# Shaping an antibody against a BolA family regulator

The target is a bacterial BolA protein family transcriptional regulator: MAMTIEEIEQFIITAVPDAKIEVTDMGGDGEHYSAVVTAASFKGLSRLAQHRLVYDAFGGRMGEELHALKLTTRIAE

The starting antibody Fv, numbered sequentially along each chain: VH: QVQLQESGPGLVKPSETLSLTCAVSGHSISSGEYYGWIRQPPGRGLEWIGSIDVEGYAYTNPSLKSRATISVDTSKNQFSLKLNSVTAADTAVYYCARTADLYGGWGYWGQGTLVTVSS VL: DIQLTQSPSFLSASVGDRVTIICRASQGIYKFLAWYQQKPGKAPKLLIYAADKLQSGVPSRFSGSGSGTEFTLTISSLQPEDFATYYCQQGLRIPLTFGQGTKVEIK

Structure prediction before any mutation:
């Protein structure tokens, strides 16, 4: 449950290998994070599909805990 | 409880701009939500015009990209469509909608407003 | 663009019938598929999202299945209020697209 920033980055890069990732601990509590994920592979995908691909990186670990990771996705040039 | 309501002129002259606003009630527009415009010519199928999130990132249908602009105003709890240079082909019922899930299903719809493009 | 083709385009059925509608995508869309019901003069109503998940408030006689390129909407026992036009929609790639619709009429 208490993932580190490095663990979060590792899960995302495994699922989206071309991603540039910025993770912030929103409350300093080690449990609520914000991530900005930028990838060229998002090109042509709907915003919601981009989000789904990132959240799927965590499997069931965060499926019921979407509140623990606030996500912004961007298309890289 | 979430309700969406389209508003705007029902008649627009060719070459002018179609402008519509969707008022959201029962819920404040917030992060993680996606809103969109879908239209349906009379007796025809559904066409996605575009979508926008609360941060203002918009996607529009490439066939309409140069003519369609979608914007959001969180202080008024509204989002809007402008479609430039309209022709008779743009005559349709225009719906605003909000997604229900991360798979892109439109779970909440306005009642629709007919916009006729005619001289 | 991802084209969605529905089969059949028109269907005549009786109350109590089991109705099956197929949506085929021109390329794989995983489970980014929704089903809608639309009655004349009304907005579409979401029935199924994520290919097989029932939207809140939708009767359990509606179900969805499929993934990838072929998807099915099933009405296990058709009711009088189910005579409508049904659309599928993909949410994976821009532009988002709808099937051409399937009109279910009373026999």
């Amino acid at each position: 449950m208490a993932m580190t920033i490095e663990e979060i980055e590792q899960f995302i890069i495994t699922a989206v290998p071309d991603a540039k990732i910025e993770v912030t601990d929103m409350g300093g509590d080690g449990e609520h994070y914000s991530a900005v994920v930028t990838a060229a592979s998002f090109k042509g995908l709907s915003r919601l599909a981009q989000h789904r691909l990132v959240y799927d990186a965590f499997g069931g670990r965060m499926g019921e805990e979407l509140h623990a990771l606030k996500l912004t996705t961007r298309i890289a040039e | 409880q979430v309700q969406l309501q389209e508003s705007g002129p029902g008649l627009v002259k060719p070459s002018e701009t179609l402008s519509l606003t969707c008022a959201v009630s029962g819920h404040s527009i917030s992060s993680g939500e996606y809103y969109g415009w879908i239209r349906q010519p009379p007796g025809r199928g559904l066409e996605w015009i575009g979508s926008i999130d609360v941060e203002g990132y918009a996607y529009t249908n490439p066939s309409l990209k140069s003519r369609a602009t979608i914007s959001v105003d969180t202080s008024k709890n509204q989002f809007s469509l402008k479609l430039n240079s309209v022709t008779a082909a743009d005559t349709a019922v225009y719906y605003c909608a909000r997604t229900a899930d991360l798979y892109g299903g439109w779970g909440y719809w306005g009642q629709g407003t007919l916009v006729t493009v005619s001289s | 663009d991802i084209q969605l083709t529905q089969s059949p385009s028109f269907l005549s059925a009786s109350v109590g019938d089991r109705v099956t509608i197929i949506c085929r995508a021109s390329q794989g869309i995983y489970k980014f598929l929704a089903w809608y019901q639309q009655k004349p003069g009304k907005a579409p109503k979401l029935l199924i999202y994520a290919a097989d998940k029932l939207q809140s408030g939708v009767p359990s006689r509606f179900s969805g299945s499929g993934s990838g390129t072929e998807f099915t909407l099933t009405i296990s026992s058709l009711q009088p209020e189910d005579f409508a036009t049904y659309y599928c929609q993909q949410g994976l790639r821009i532009p988002l697209t709808f099937g051409q619709g399937t009109k279910v009429e009373i026999k």

All structures and effects here come from computational predictions, judged at the binding interface, rather than from measurements.

## The CDR3 loops and CDR-H2

What happens with isoleucine in place of VH Leu102 and aspartate in place of VH Gly104?

Prediction: The ranking is about the same. Neither this CDR-H3 candidate nor the starting design docks convincingly, so there are no contacts to interpret.

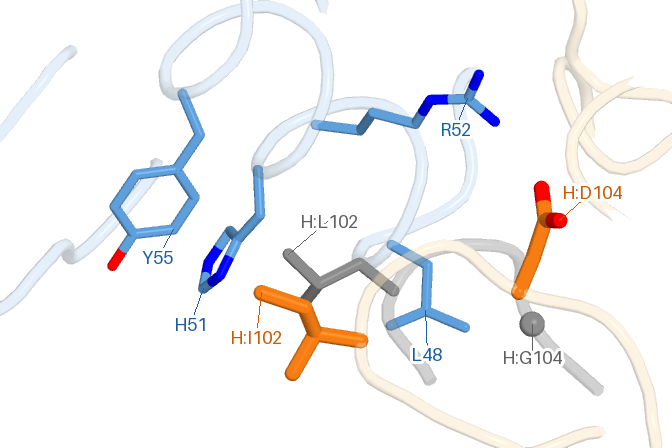
Isoleucine at VH 102 and aspartate at VH 104 near target Leu48, His51, Arg52 and Tyr55, with old side chains gray, new ones orange and target residues blue. Throughout, dashed lines are the polar contacts of just the one model drawn; the text counts only contacts that most of the models share.

How about tyrosine in place of VL Arg93, in CDR-L3?

Prediction: The candidate ranks lower. A positive charge is lost, but with the docking still uncertain, the cause is unclear.

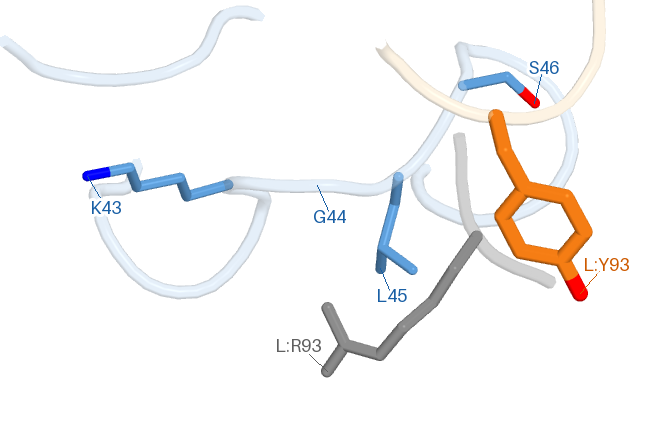
Tyrosine at VL 93 beside target Lys43 to Ser46.

And glutamate in place of VH Tyr59, in CDR-H2?

Prediction: The candidate ranks far higher and becomes the current lead. A well-defined complex appears, with VH Glu59 resting against target Ser46 and Arg47 and hydrogen bonding to the Arg47 backbone. Arg47 lies at the start of a helix, where exposed backbone NH groups plausibly welcome a carboxylate.

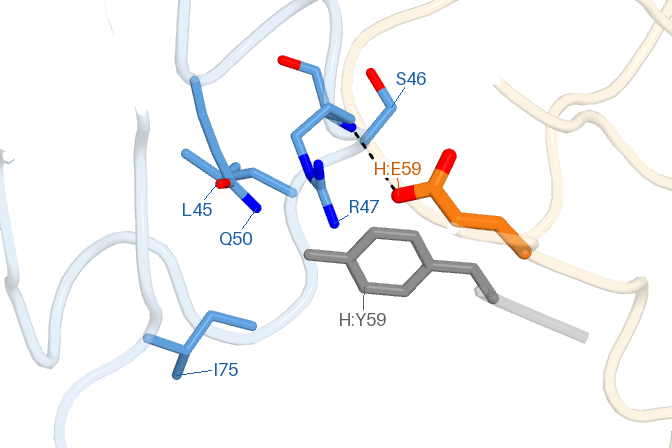
Glutamate at VH 59 near target Ser46 and Arg47.

## Along the target helix and its adjoining loop

What comes of tryptophan in place of VH Tyr34 and tyrosine in place of VL Phe32?

Prediction: The effect is negative. The CDR-H1 residue still meets target Arg47 and Leu48, and the CDR-L1 residue still meets target Ala49 and Arg52. The larger side chains find no new partners, though that alone does not explain the decline.

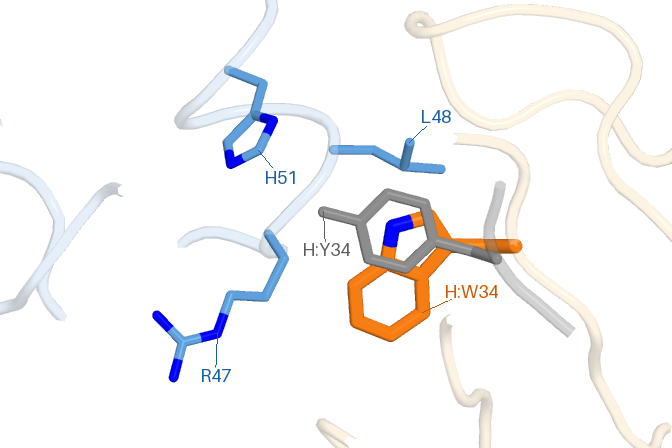
Tryptophan at VH 34 beside target Arg47, Leu48 and His51.

What about phenylalanine in place of VH Tyr103?

Prediction: This ranks lower. The CDR-H3 ring still lies against target Arg52, and a backbone hydrogen bond to that residue even appears. Only a hydroxyl has been removed, and the contacts do not show why that matters.

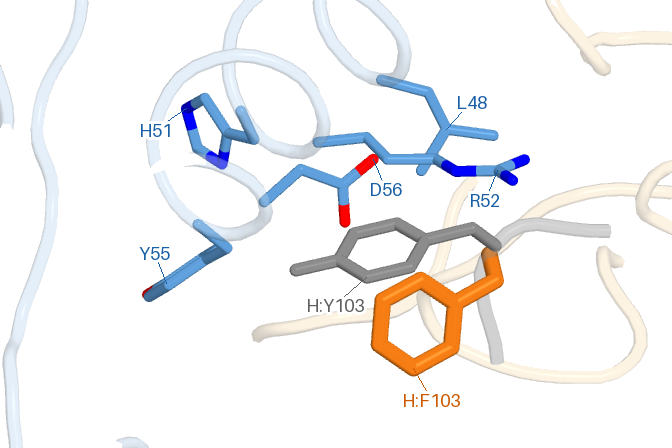
Phenylalanine at VH 103 near target Arg52 and Tyr55.

How does leucine in place of VL Arg93 fare?

Prediction: Predicted binding is weaker. Arginine hydrogen bonds to the backbone of target Lys43 and lies along Gly44 and Leu45, whereas leucine only grazes this loop. Contacts in CDR-H2 also rearrange. As tyrosine also fared worse, the site probably suits arginine's long, flexible hydrogen bond donor.

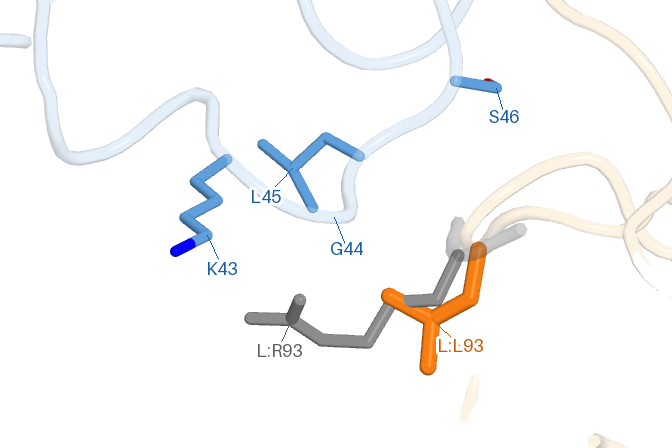
Leucine at VL 93 beside target Lys43 to Ser46.

What follows from isoleucine in place of VH Tyr103 and threonine in place of VL Phe32?

Prediction: The candidate ranks far lower. Both original rings lie against target Arg52; now the isoleucine meets target Tyr55 instead, and the threonine scarcely reaches Arg52. The antibody shifts, and VL Arg93 loses its bond to target Lys43. Stripping both rings from Arg52 is a likely cause, though their shares cannot be separated.

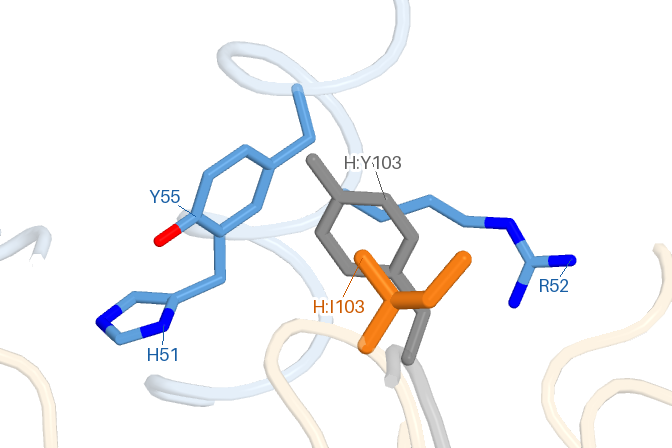
Isoleucine at VH 103 near target His51, Arg52 and Tyr55, with the old binder overlaid on the new pose.

## CDR-H1, CDR-L1 and CDR-H3

What about aspartate in place of VH Glu33 with leucine in place of VL Tyr30?

Prediction: Predicted binding is improved, and both replacements enter the current lead. VH 33 has no persistent target contact before or after, while VL 30 goes from none to brushing target Leu53. That faint hydrophobic contact does little to explain the gain.

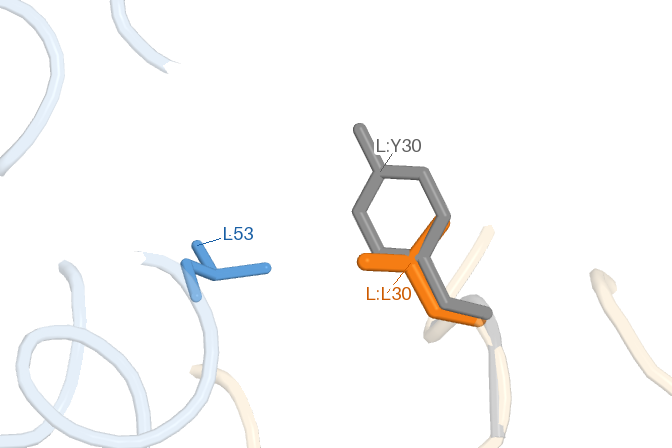
Leucine at VL 30 near target Leu53.

What happens with serine in place of VH Tyr103 and proline in place of VH Gly104?

Prediction: The ranking hardly moves, so the current lead stays. VH 103 and VH Leu102 both lose their packing on target Arg52, and serine and proline only skim target Leu48. The contacts do not explain this tolerance, but the ring at VH 103 is evidently dispensable in this pairing.

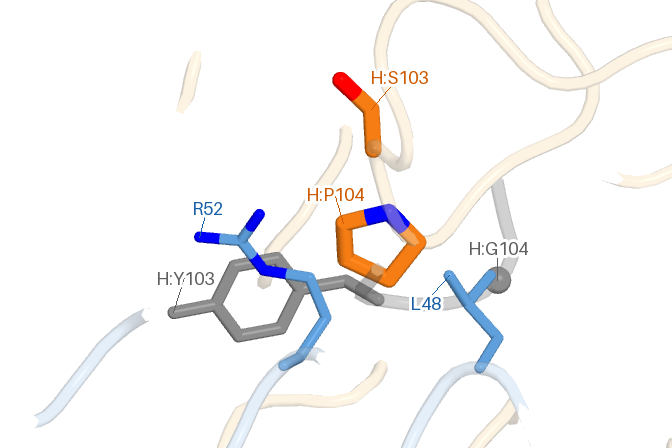
Serine at VH 103 and proline at VH 104 near target Leu48 and Arg52, with the old binder overlaid on the new pose.

And aspartate in place of VH Tyr34 with serine in place of VH Gly105?

Prediction: The pair is predicted to improve binding and is carried forward. Where tyrosine simply leaned on target Arg47, aspartate forms a salt bridge while keeping contact with Leu48. VH Asp53 also settles against Arg47. VH 105 stays clear of the target, so charge pairing is the likelier explanation, although neither replacement is tested alone.

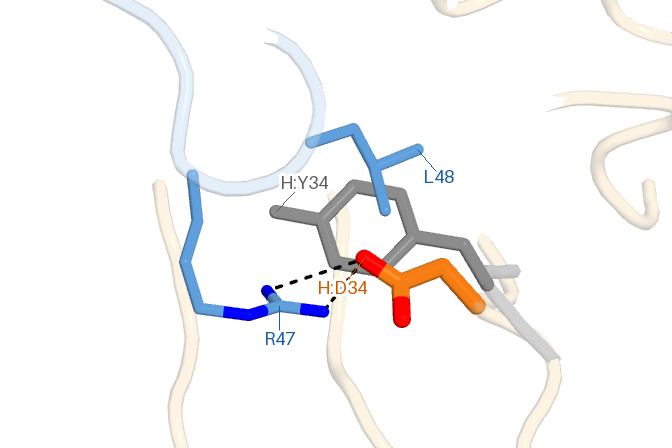
Aspartate at VH 34 beside target Arg47 and Leu48.

What do proline in place of VH Ser28 and asparagine in place of VL Lys31 do?

Prediction: Predicted binding is essentially unchanged. Neither CDR1 position engages the target before or after. VH Glu59 loses its packing against target Ser46 and Arg47 at no evident cost, and the current lead stands.

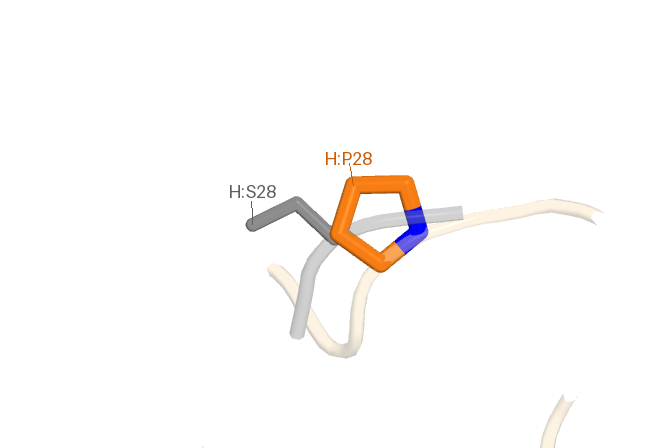
Proline at VH 28, with no target residue close enough to draw.

## CDR-L3 and the target loop

How does serine in place of VL Leu92 fare?

Prediction: Predicted binding is much weaker. The backbone hydrogen bond with target Ser46 survives, but the small polar side chain gives up leucine's packing on target Leu45. VH Thr99 and VH Leu102 also lose contact with target Leu48, and the latter with His51. This leucine appears to help seat the wider interface.

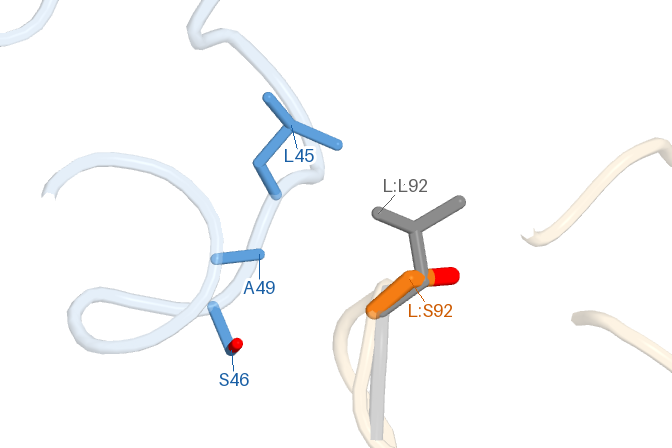
Serine at VL 92 near target Leu45, Ser46 and Ala49.

What about methionine in place of VL Leu92 and serine in place of VL Ile94?

Prediction: The effect is strongly negative. Methionine keeps the contact with target Leu45, and both backbone hydrogen bonds persist, from VL 92 to target Ser46 and from VL 94 to target Gly44. Isoleucine's packing on Ser46 disappears. That loss, methionine's different shape, or both could be responsible.

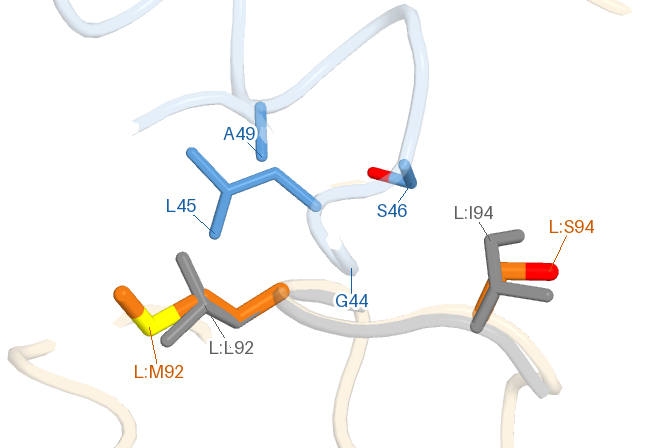
Methionine at VL 92 and serine at VL 94 near target Gly44, Leu45 and Ser46.

And valine in place of VL Leu92 with phenylalanine in place of VL Leu96?

Prediction: The candidate ranks lower. The shorter valine keeps the backbone bond but no longer covers target Leu45. Phenylalanine presses on target Ser46, which VL Leu96 only grazed, while VH Glu59 loses its packing on Ser46 and Arg47. The new ring does not appear to repay these losses.

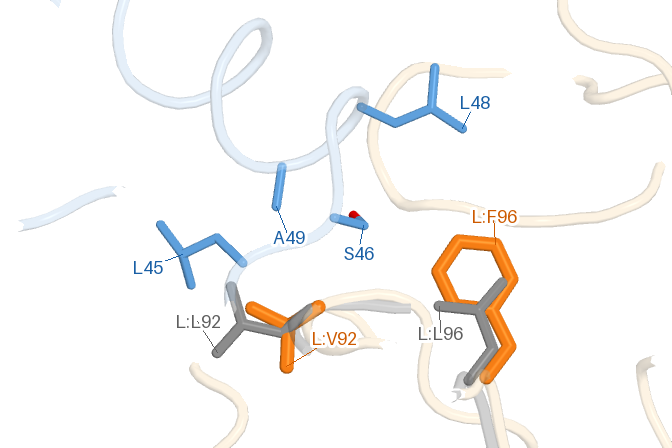
Valine at VL 92 and phenylalanine at VL 96 near target Leu45, Ser46, Leu48 and Ala49.

## The VH loops and the interface rim

What comes of methionine in place of VH Leu102 and arginine in place of VH Tyr103?

Prediction: The pair is predicted to impair binding. Leucine nestles among target Leu48, His51, Arg52 and Tyr55, whereas methionine meets Tyr55 and Met62. The new arginine makes little contact with target Arg52, perhaps because like charges repel. The antibody shifts, gaining a salt bridge from VH Asp53 to target Arg74 but losing the bond from VL Arg93 to target Lys43.

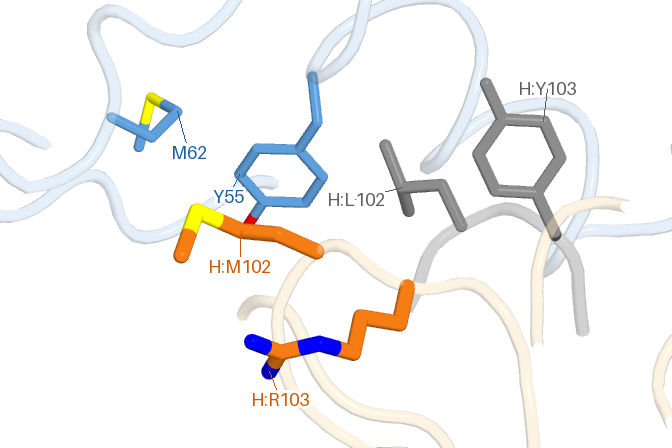
Methionine at VH 102 and arginine at VH 103 with target Tyr55 and Met62, the old binder overlaid on the new pose.

How about glutamate in place of VH Asp34 and aspartate in place of VH Tyr57?

Prediction: The ranking is about level, and neither replacement is kept. Glutamate preserves the salt bridge to target Arg47 and the contact with Leu48, suggesting that either acid can serve. VH 57 goes from grazing Arg47 to a backbone hydrogen bond with it, without net benefit.

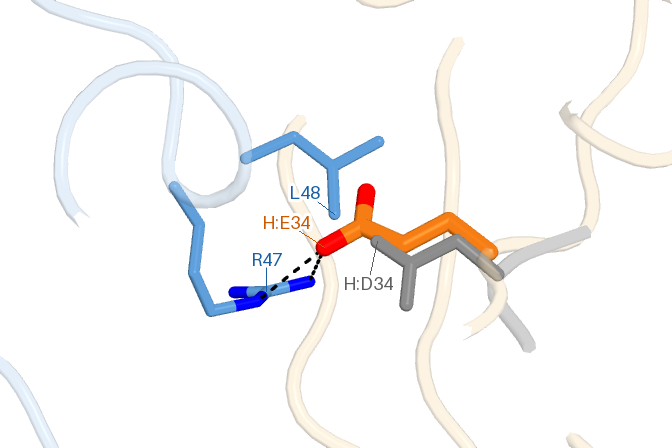
Glutamate at VH 34 beside target Arg47 and Leu48.

What happens with methionine in place of VH Ile29 and aspartate in place of VH Glu55?

Prediction: The effect is neutral, leaving the current lead in place. VH 29 remains away from the target, and the shorter acid at VH 55 gives up only a marginal contact with target Lys70.

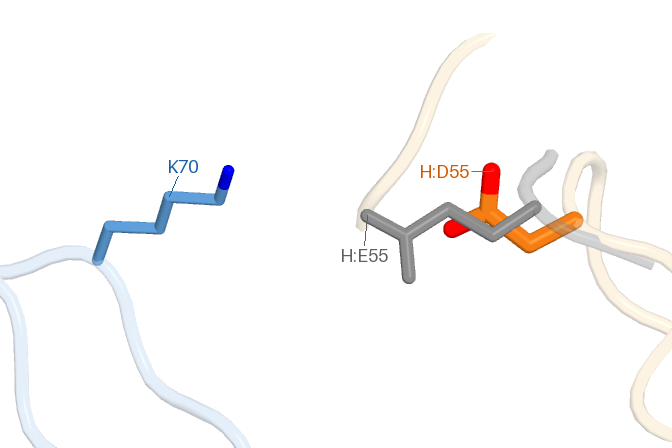
Aspartate at VH 55 near target Lys70.

What does asparagine in place of VL Lys31 do alone?

Prediction: Predicted binding stays about the same. Neither side chain holds a contact with the target, and the replacement is not kept.

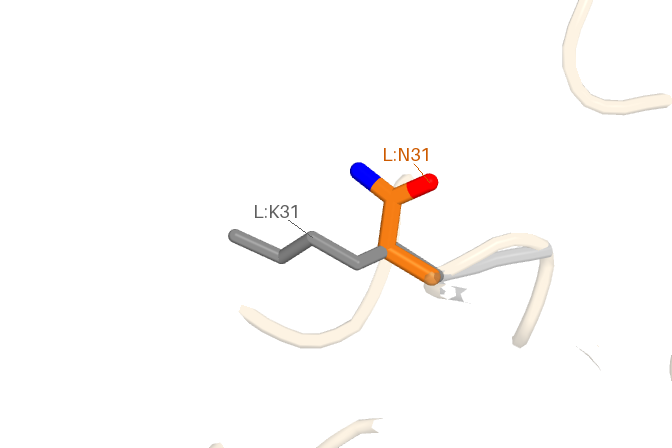
Asparagine at VL 31, with no target residue close enough to draw.

## What this target wants

The best design carries VH Asp33, Asp34, Glu59 and Ser105, plus VL Leu30. It ranks far above the start and has a confidently predicted interface: VH: QVQLQESGPGLVKPSETLSLTCAVSGHSISSGDDYGWIRQPPGRGLEWIGSIDVEGYAETNPSLKSRATISVDTSKNQFSLKLNSVTAADTAVYYCARTADLYGSWGYWGQGTLVTVSS VL: DIQLTQSPSFLSASVGDRVTIICRASQGILKFLAWYQQKPGKAPKLLIYAADKLQSGVPSRFSGSGSGTEFTLTISSLQPEDFATYYCQQGLRIPLTFGQGTKVEIK

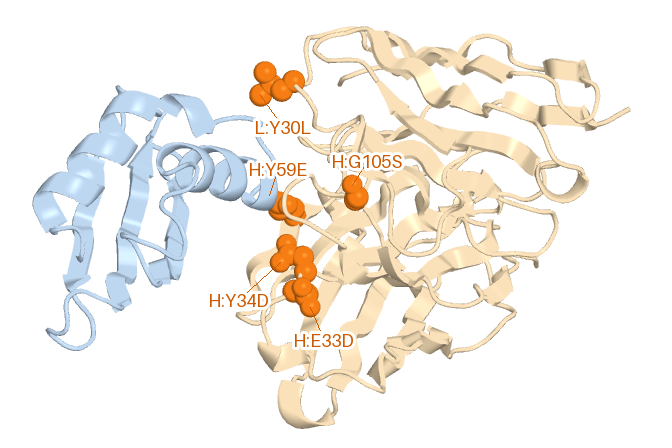
The final complex, with the target pale blue, the binder pale orange and side chains that differ from the start as orange spheres.

The predictions favor acidic side chains around target Arg47. VH Glu59, the replacement that first brings a defined complex, bonds to its backbone, while VH Asp34 and VH Asp53 form salt bridges with its side chain.

Along the target helix, they favor hydrophobic and aromatic cover. VH Leu102 spans target Leu48, His51, Arg52 and Tyr55, with VH Thr99 also on Leu48. VL Phe32 meets target Ala49, Arg52 and Leu53, and VH Tyr103 lies against Arg52, although serine there is tolerated alongside proline at VH 104.

At the target loop from Lys43 to Ser46, they favor an intact CDR-L3. VL Gly91, Leu92 and Ile94 supply backbone hydrogen bonds, but side chains matter too: leucine at VL 92 for target Leu45, arginine at VL 93 for the Lys43 backbone, and probably isoleucine at VL 94 for Ser46.

The predictions argue against shrinking VL Leu92, giving up VL Arg93, removing both rings from target Arg52, or enlarging VH 34 and VL 32 together. Replacements at outlying positions such as VH 28, VH 29, VH 55 and VL 31 make little predicted difference.